# Side-chain preferences of a nanobody against a 4-oxalocrotonate tautomerase domain-containing protein

The nanobody covers a surface made up of a helix, nearby strands and the N-terminal loop of its target, a 4-oxalocrotonate tautomerase domain-containing protein from the Chryseobacterium group. Every structure and every verdict on binding here comes from computation, not experiment.

Target sequence: MSISYYDFKNLPDRSQQELVMAIGTVISETYKDALKFVLYQMPSFTVEIVYNINNNTIASVSSFQNTGNYEN

Starting nanobody sequence: EVQLVESGGGVVQPGRSLRLSCAASGFLVSLSIMHWVRQAPGKGLEWIGNIYGNGRINYNPSLKSLVTISRDDSTNTLYLQMNSLRAEDTAIYYCARASFDPFGDYDSLDSIASWGKGTLVTVSS

Folding the sequences together gives this model.
């Protein structure tokens, strides 16, 4: 059930989002104005999805290798 | 091609247990959100529960004590264990794969795209 960071990066945007919903675990949720920032733990990397809750769109999807220090 | 084939249904006596299987093809259950749903004769659909790819499981609170969802990733198969069956558990049981909706509620019927053909369970003395 493990997917590598590099395999994930090579997925189309929609496939990345689908996989996060299926196997990701929410680490944190933060709101600023109309944006919801959700950080997900994947098996070996981290993904942030930014949602625009006013119009139900995804503003960005960002993935990060070597989790444990997201703020850098 | 996505396919979901349920099996294990049949006639059982009240108080007995039954395990249903759902063989999936065309996708990996380990990378999906999978559901069990049932429909009793003349009733609407009732969500039983789901299992996420990461192993998280949620149940309908009214059924939680009676059912257990599991899966075998090596055979790409989903299971529903039902215990202490009652006449009101008579229904067609479906497995289903969640549709993608990043704003959807996956812990309900709202996000289901692909359905199996169902397997009939009749609880009768």
């Amino acid at each position: 059930m493990s997917i590598s960071y590099y395999d994930f990066k090579n997925l189309p945007d929609r496939s990345q989002q689908e996989l996060v919903m299926a196997i990701g675990t929410v680490i944190s949720e933060t709101y600023k104005d109309a944006l919801k920032f959700v950080l997900y733990q994947m098996p070996s990397f981290t993904v942030e999805i930014v949602y625009n809750i006013n119009n139900n769109t995804i503003a960005s999807v960002s993935s990060f290798q070597n989790t444990g220090n997201y703020e850098n | 091609e996505v396919q979901l084939v349920e099996s294990g249904g049949g006639v059982v006596q009240p108080g007995r247990s039954l395990r249903l299987s759902c063989a999936a093809s065309g996708f990996l259950v380990s990378l999906s959100i999978m559901h069990w749903v049932r429909q009793a004769p003349g009733k609407g659909l009732e969500w039983i529960g789901n299992i996420y790819g990461n192993g998280r499981i949620n149940y309908n609170p009214s059924l939680k004590s009676l059912v257990t969802i599991s899966r075998d990733d090596s055979t790409n198969t989903l299971y529903l264990q039902m215990n202490s069956l009652r006449a009101e558990d008579t229904a067609i049981y479906y497995c289903a794969r969640a549709s993608f909706d990043p704003f959807g509620d996956y812990d309900s019927l709202d996000s289901i795209a692909s359905w199996g053909k169902g397997t009939l369970v009749t609880v009768s003395s």

Residues are numbered sequentially along each chain, not by an antibody scheme. In the starting model, the binder's CDR1 lies against target M1 and the helix residues L19, A22 and I23. CDR2 forms hydrogen bonds around the end of that helix, while CDR3 reaches from the helix to target strand residues Y51 and N56 to I58. Each design makes one edit to the parent sequence, meaning the best nanobody so far, and is compared with it.

(1) The edit D101->P replaces a CDR3 aspartate that has no steady contact with the target. The design is predicted to bind worse, and it cannot be placed on the target with confidence. No lost contact accounts for this, but proline restricts the backbone and may distort the loop that holds the neighbouring contact residues.

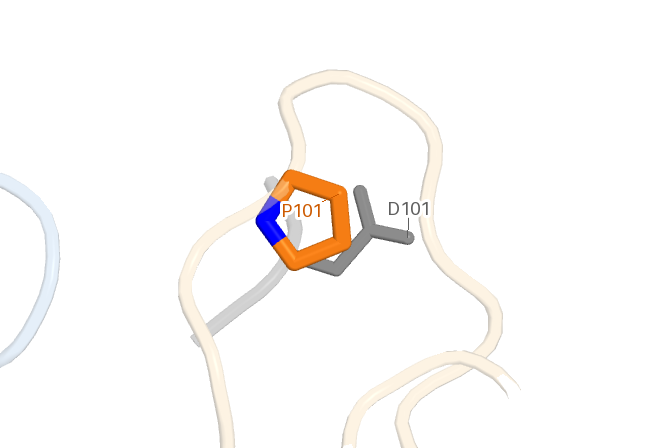
Close-up of D101->P, with the old side chain in gray and the new one in orange; target residues, blue in close-ups, are too distant to be drawn here. Dashes in these pictures mark polar contacts in a single prediction; only those that persist from model to model count as bonds in the text.

(2) In CDR2, N54->W exchanges an asparagine that rests on target I23 and hydrogen-bonds to T25 and the backbone of G24. Predicted binding is weaker. No reliable pose emerges, but the bulky indole probably cannot reproduce the bonds that a compact amide makes just past the helix.

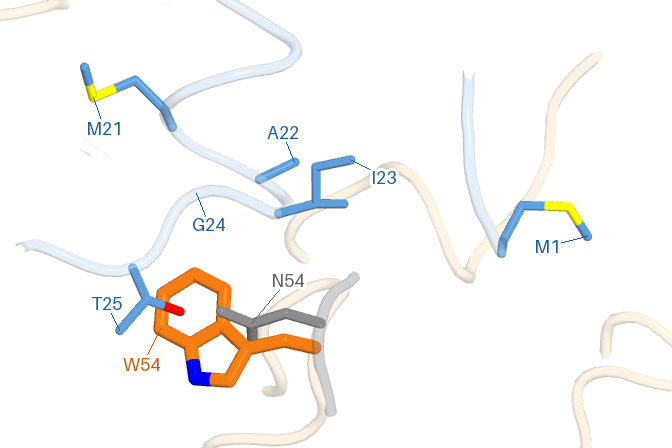
The edit N54->W beside target residues including A22, I23, G24 and T25.

(3) F103->H alters the CDR3 ring that lies across target Y51, N56, T57 and I58. This edit is predicted to impair binding, and the position of the binder becomes uncertain. Histidine is also flat, but it is smaller and more polar, which may suit this strand surface less well.

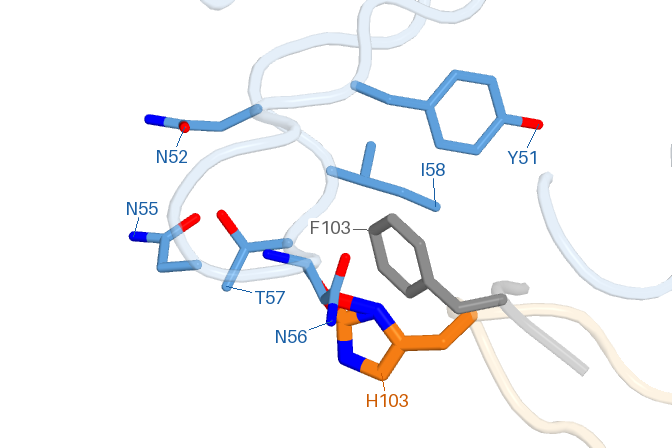
F103->H with the target residues around it, including Y51, N56, T57 and I58.

(4) F100->L changes a CDR3 phenylalanine in contact with target R14, Q17, E18 and M21. The design is predicted to bind far better and becomes the parent sequence. The leucine sits against target E18 and A22, so it touches fewer residues than the ring did. A compact aliphatic group seems to fit the helix near the small A22 better than a large ring fits among mostly polar side chains.

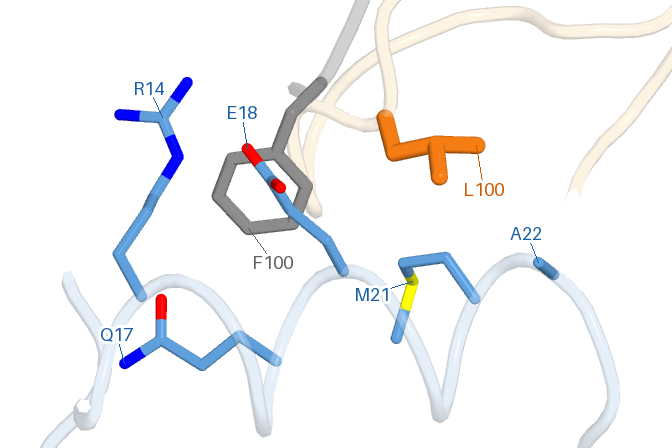
F100->L against target R14, Q17, E18, M21 and A22.

(5) N54->L puts a hydrocarbon of similar size in place of the amide that touches target I23 and bonds to G24 and T25. The edit is predicted to diminish binding and is not kept. Leucine contacts target I23 and P43, and binder L100 now also reaches target M21, but both hydrogen bonds are gone. The added nonpolar contact apparently does not make up for them.

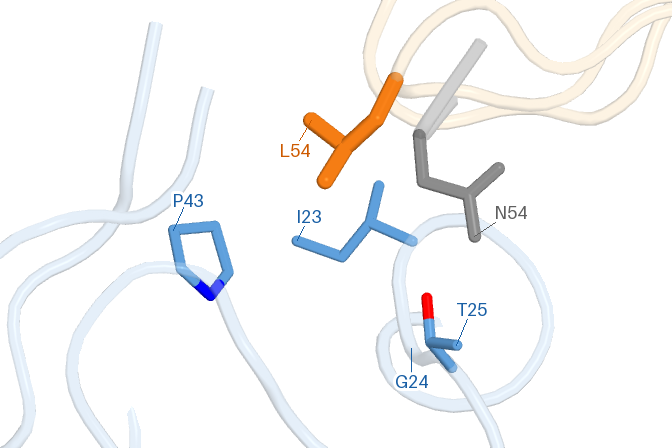
N54->L near target I23, G24, T25 and P43.

(6) Y106->F removes the hydroxyl from a CDR3 tyrosine that leans on target M21. Predicted binding is stronger, and the edit joins F100->L in the parent sequence. The ring still meets M21, while binder L100 gains contact with that methionine and binder P102 with target Q17. A less polar ring may let the loop settle more closely around the hydrophobic methionine.

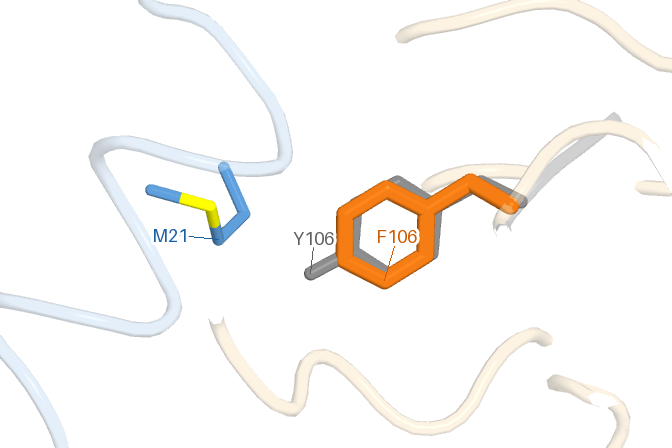
Y106->F next to target M21.

(7) L100->Q replaces the leucine that now covers target E18, M21 and A22. This design is predicted to bind far worse. Glutamine stays against E18 and hydrogen-bonds to its backbone, but no longer touches M21 or A22. Nonpolar coverage of the helix appears to be worth more here than an extra hydrogen bond.

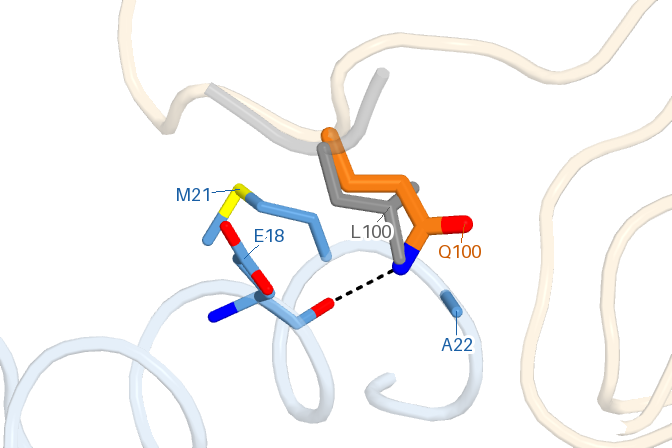
L100->Q with target E18, M21 and A22.

(8) D101->G strips the side chain from the CDR3 aspartate, which has no consistent partner on the target. Predicted binding is much weaker, with no dependable model of the complex. Since both rigid proline and flexible glycine fare worse, aspartate may help to shape the loop, although the contacts cannot establish this.

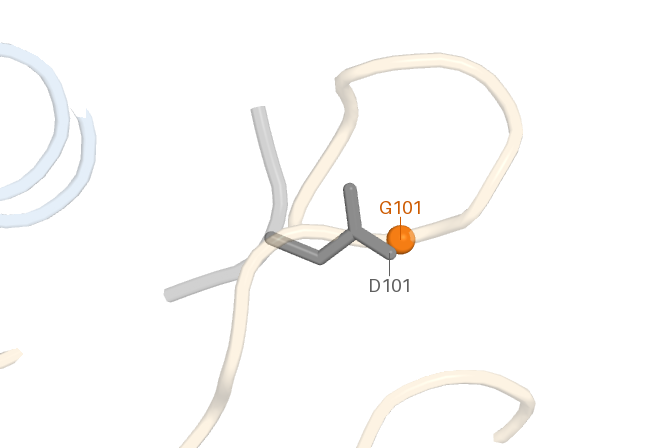
D101->G, with no target residue near enough to be drawn.

(9) G53->M adds a side chain to the CDR2 glycine whose backbone hydrogen-bonds to the backbone of target A22. The edit is predicted to impair binding severely, and it leaves the pose unresolved. Two backbones this close together probably leave little room for a methionine.

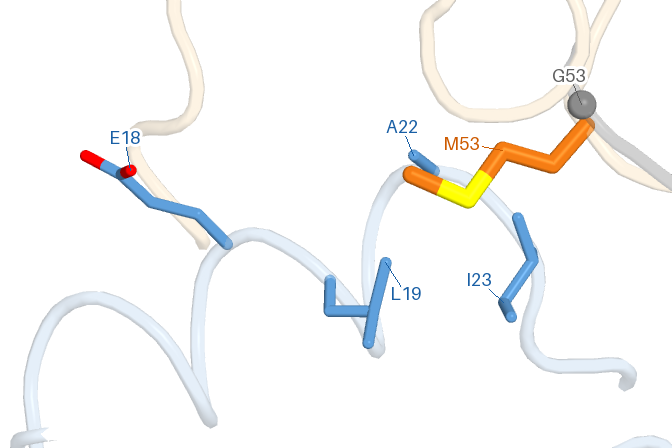
G53->M, laid onto the earlier design's pose, with target E18, L19, A22 and I23.

(10) F103->M substitutes a flexible chain for the ring that spans target Y51, N56, T57 and I58. The design is predicted to bind worse than the parent sequence. Methionine keeps the contacts with Y51, N56 and T57 but misses I58. Hydrophobicity alone seems insufficient, and the breadth of the ring may be what covers the whole patch.

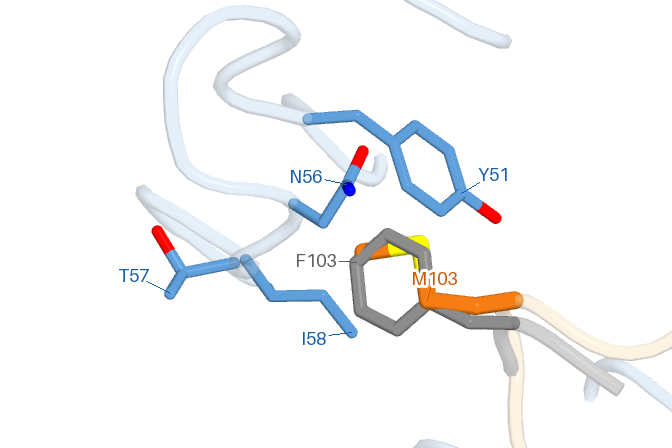
F103->M facing target Y51, N56, T57 and I58.

(11) F103->G takes the same ring away from target Y51 and N56 to I58. This is predicted to diminish binding greatly. Glycine only grazes target M21 and Y51. Elsewhere, binder L31 loses target I23, and binder D101 forms a salt bridge with target R14. The new charge pair apparently cannot compensate for leaving the strand surface uncovered.

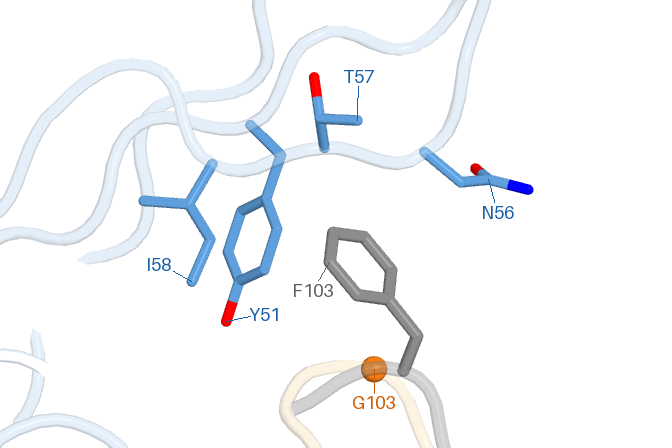
F103->G and target residues Y51, N56, T57 and I58.

(12) Y52->N shortens a CDR2 tyrosine that only brushes target M21 and A22. Predicted binding is far weaker. Asparagine retains a marginal contact with A22, and binder P102 parts from target Q17. Such small changes do not explain so large an effect; the tyrosine may instead support the binder's own loops.

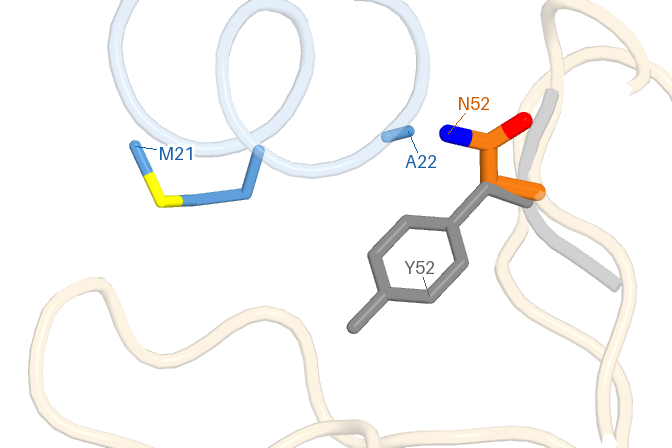
Y52->N beside target M21 and A22.

(13) G53->I introduces a branched side chain where the binder's main chain bonds to that of target A22. The design is predicted to bind much worse, and no trustworthy placement is found. Together with the methionine result, this suggests that the site needs either the small size of glycine or the backbone angles it allows.

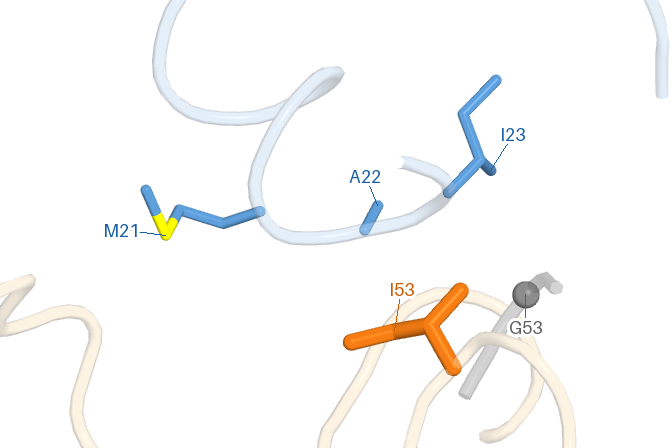
G53->I near target M21, A22 and I23.

(14) N54->V places a short, branched residue at the position that contacts target I23 and bonds to G24 and T25. The edit is predicted to impair binding sharply. Valine keeps only the I23 contact, the binder shifts on the target, and binder P102 loses target Q17. The missing hydrogen bonds probably help to hold CDR2 in place, and valine offers little in exchange.

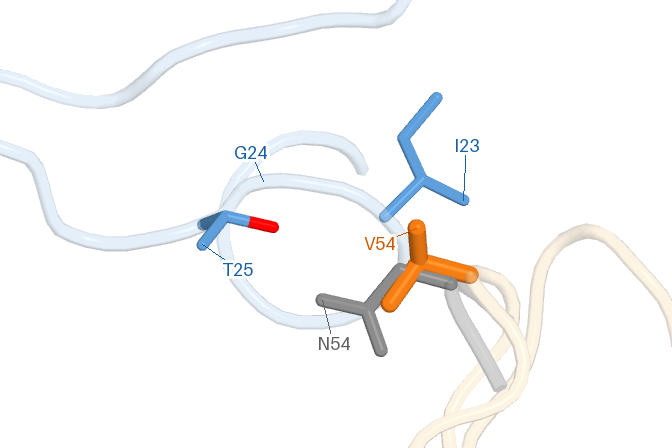
N54->V with target I23, G24 and T25.

(15) N54->I sets isoleucine in place of the same asparagine, the partner of target I23, G24 and T25. Predicted binding is weaker, so the parent sequence stands. Isoleucine touches target I23 and P43, and its backbone bonds to that of target A22. Reaching P43, as leucine also does, may soften the loss relative to valine, but it does not seem to replace the bonds to G24 and T25.

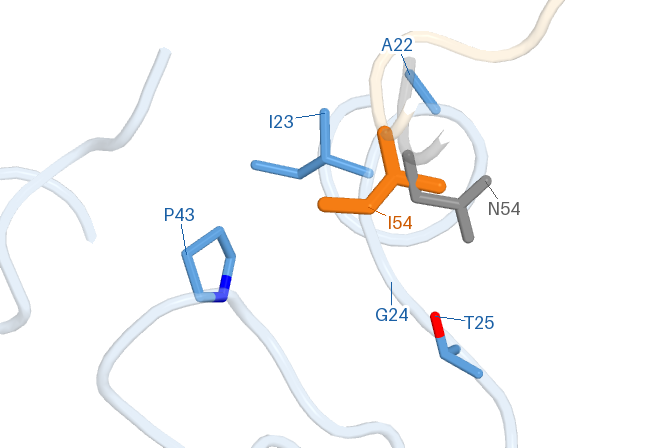
N54->I among target A22, I23, G24, T25 and P43.

(16) In CDR1, L31->Y replaces a leucine lying against target L19 and I23. The edit is predicted to boost binding and is carried forward. Tyrosine keeps L19, gives up I23 and hydrogen-bonds to the backbone of target I3, while binder P102 loses target Q17. The likely benefit is that one side chain can both rest on the helix and reach a polar group in the N-terminal loop.

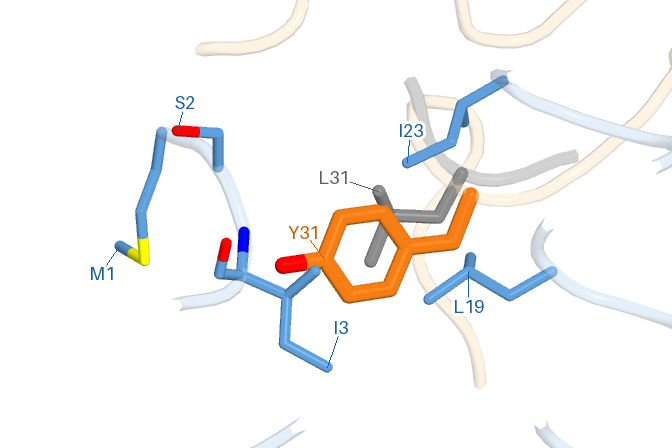
L31->Y with target M1, S2, I3, L19 and I23.

The best design overall carries L31->Y/F100->L/Y106->F. It is predicted to bind far better than the starting nanobody, and its interface is modelled with confidence.

Final nanobody sequence: EVQLVESGGGVVQPGRSLRLSCAASGFLVSYSIMHWVRQAPGKGLEWIGNIYGNGRINYNPSLKSLVTISRDDSTNTLYLQMNSLRAEDTAIYYCARASLDPFGDFDSLDSIASWGKGTLVTVSS

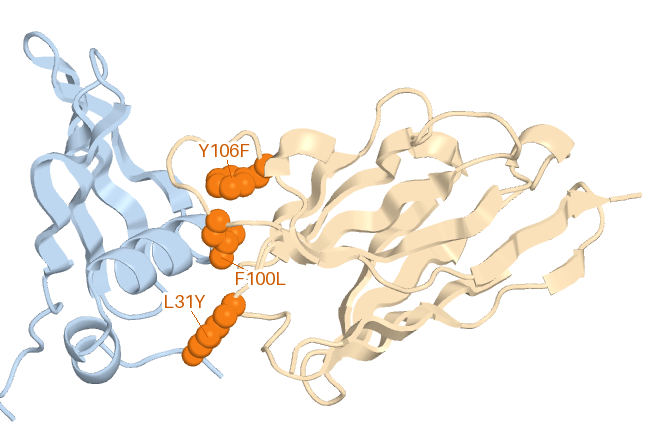
The whole final complex, with the target in pale blue, the binder in pale orange and the side chains that differ from the start as orange spheres.

Against this target, the predictions favor nonpolar coverage of the helix and strands, with hydrogen bonds at the margins. On the helix, they favor a compact leucine at binder position 100 against target E18 and A22, and phenylalanine at 106 against target M21. On the strands, they favor a broad, nonpolar ring at binder position 103 across target Y51 and N56 to I58. Binder I33 also contacts target A22, and binder P102 contacts target M21 and I58, although neither is varied. The preferred hydrogen bonds run from binder Y31 to the backbone of target I3, from binder G53 to the backbone of target A22, and from binder N54 to target T25 and the backbone of I23 and G24.

The predictions argue against bulk at binder position 53, hydrophobic replacements at 54, a large ring or a polar amide at 100, and smaller or more polar residues at 103. They also favor keeping binder Y52 and D101, which hardly engage the target directly yet tolerate none of the replacements tried.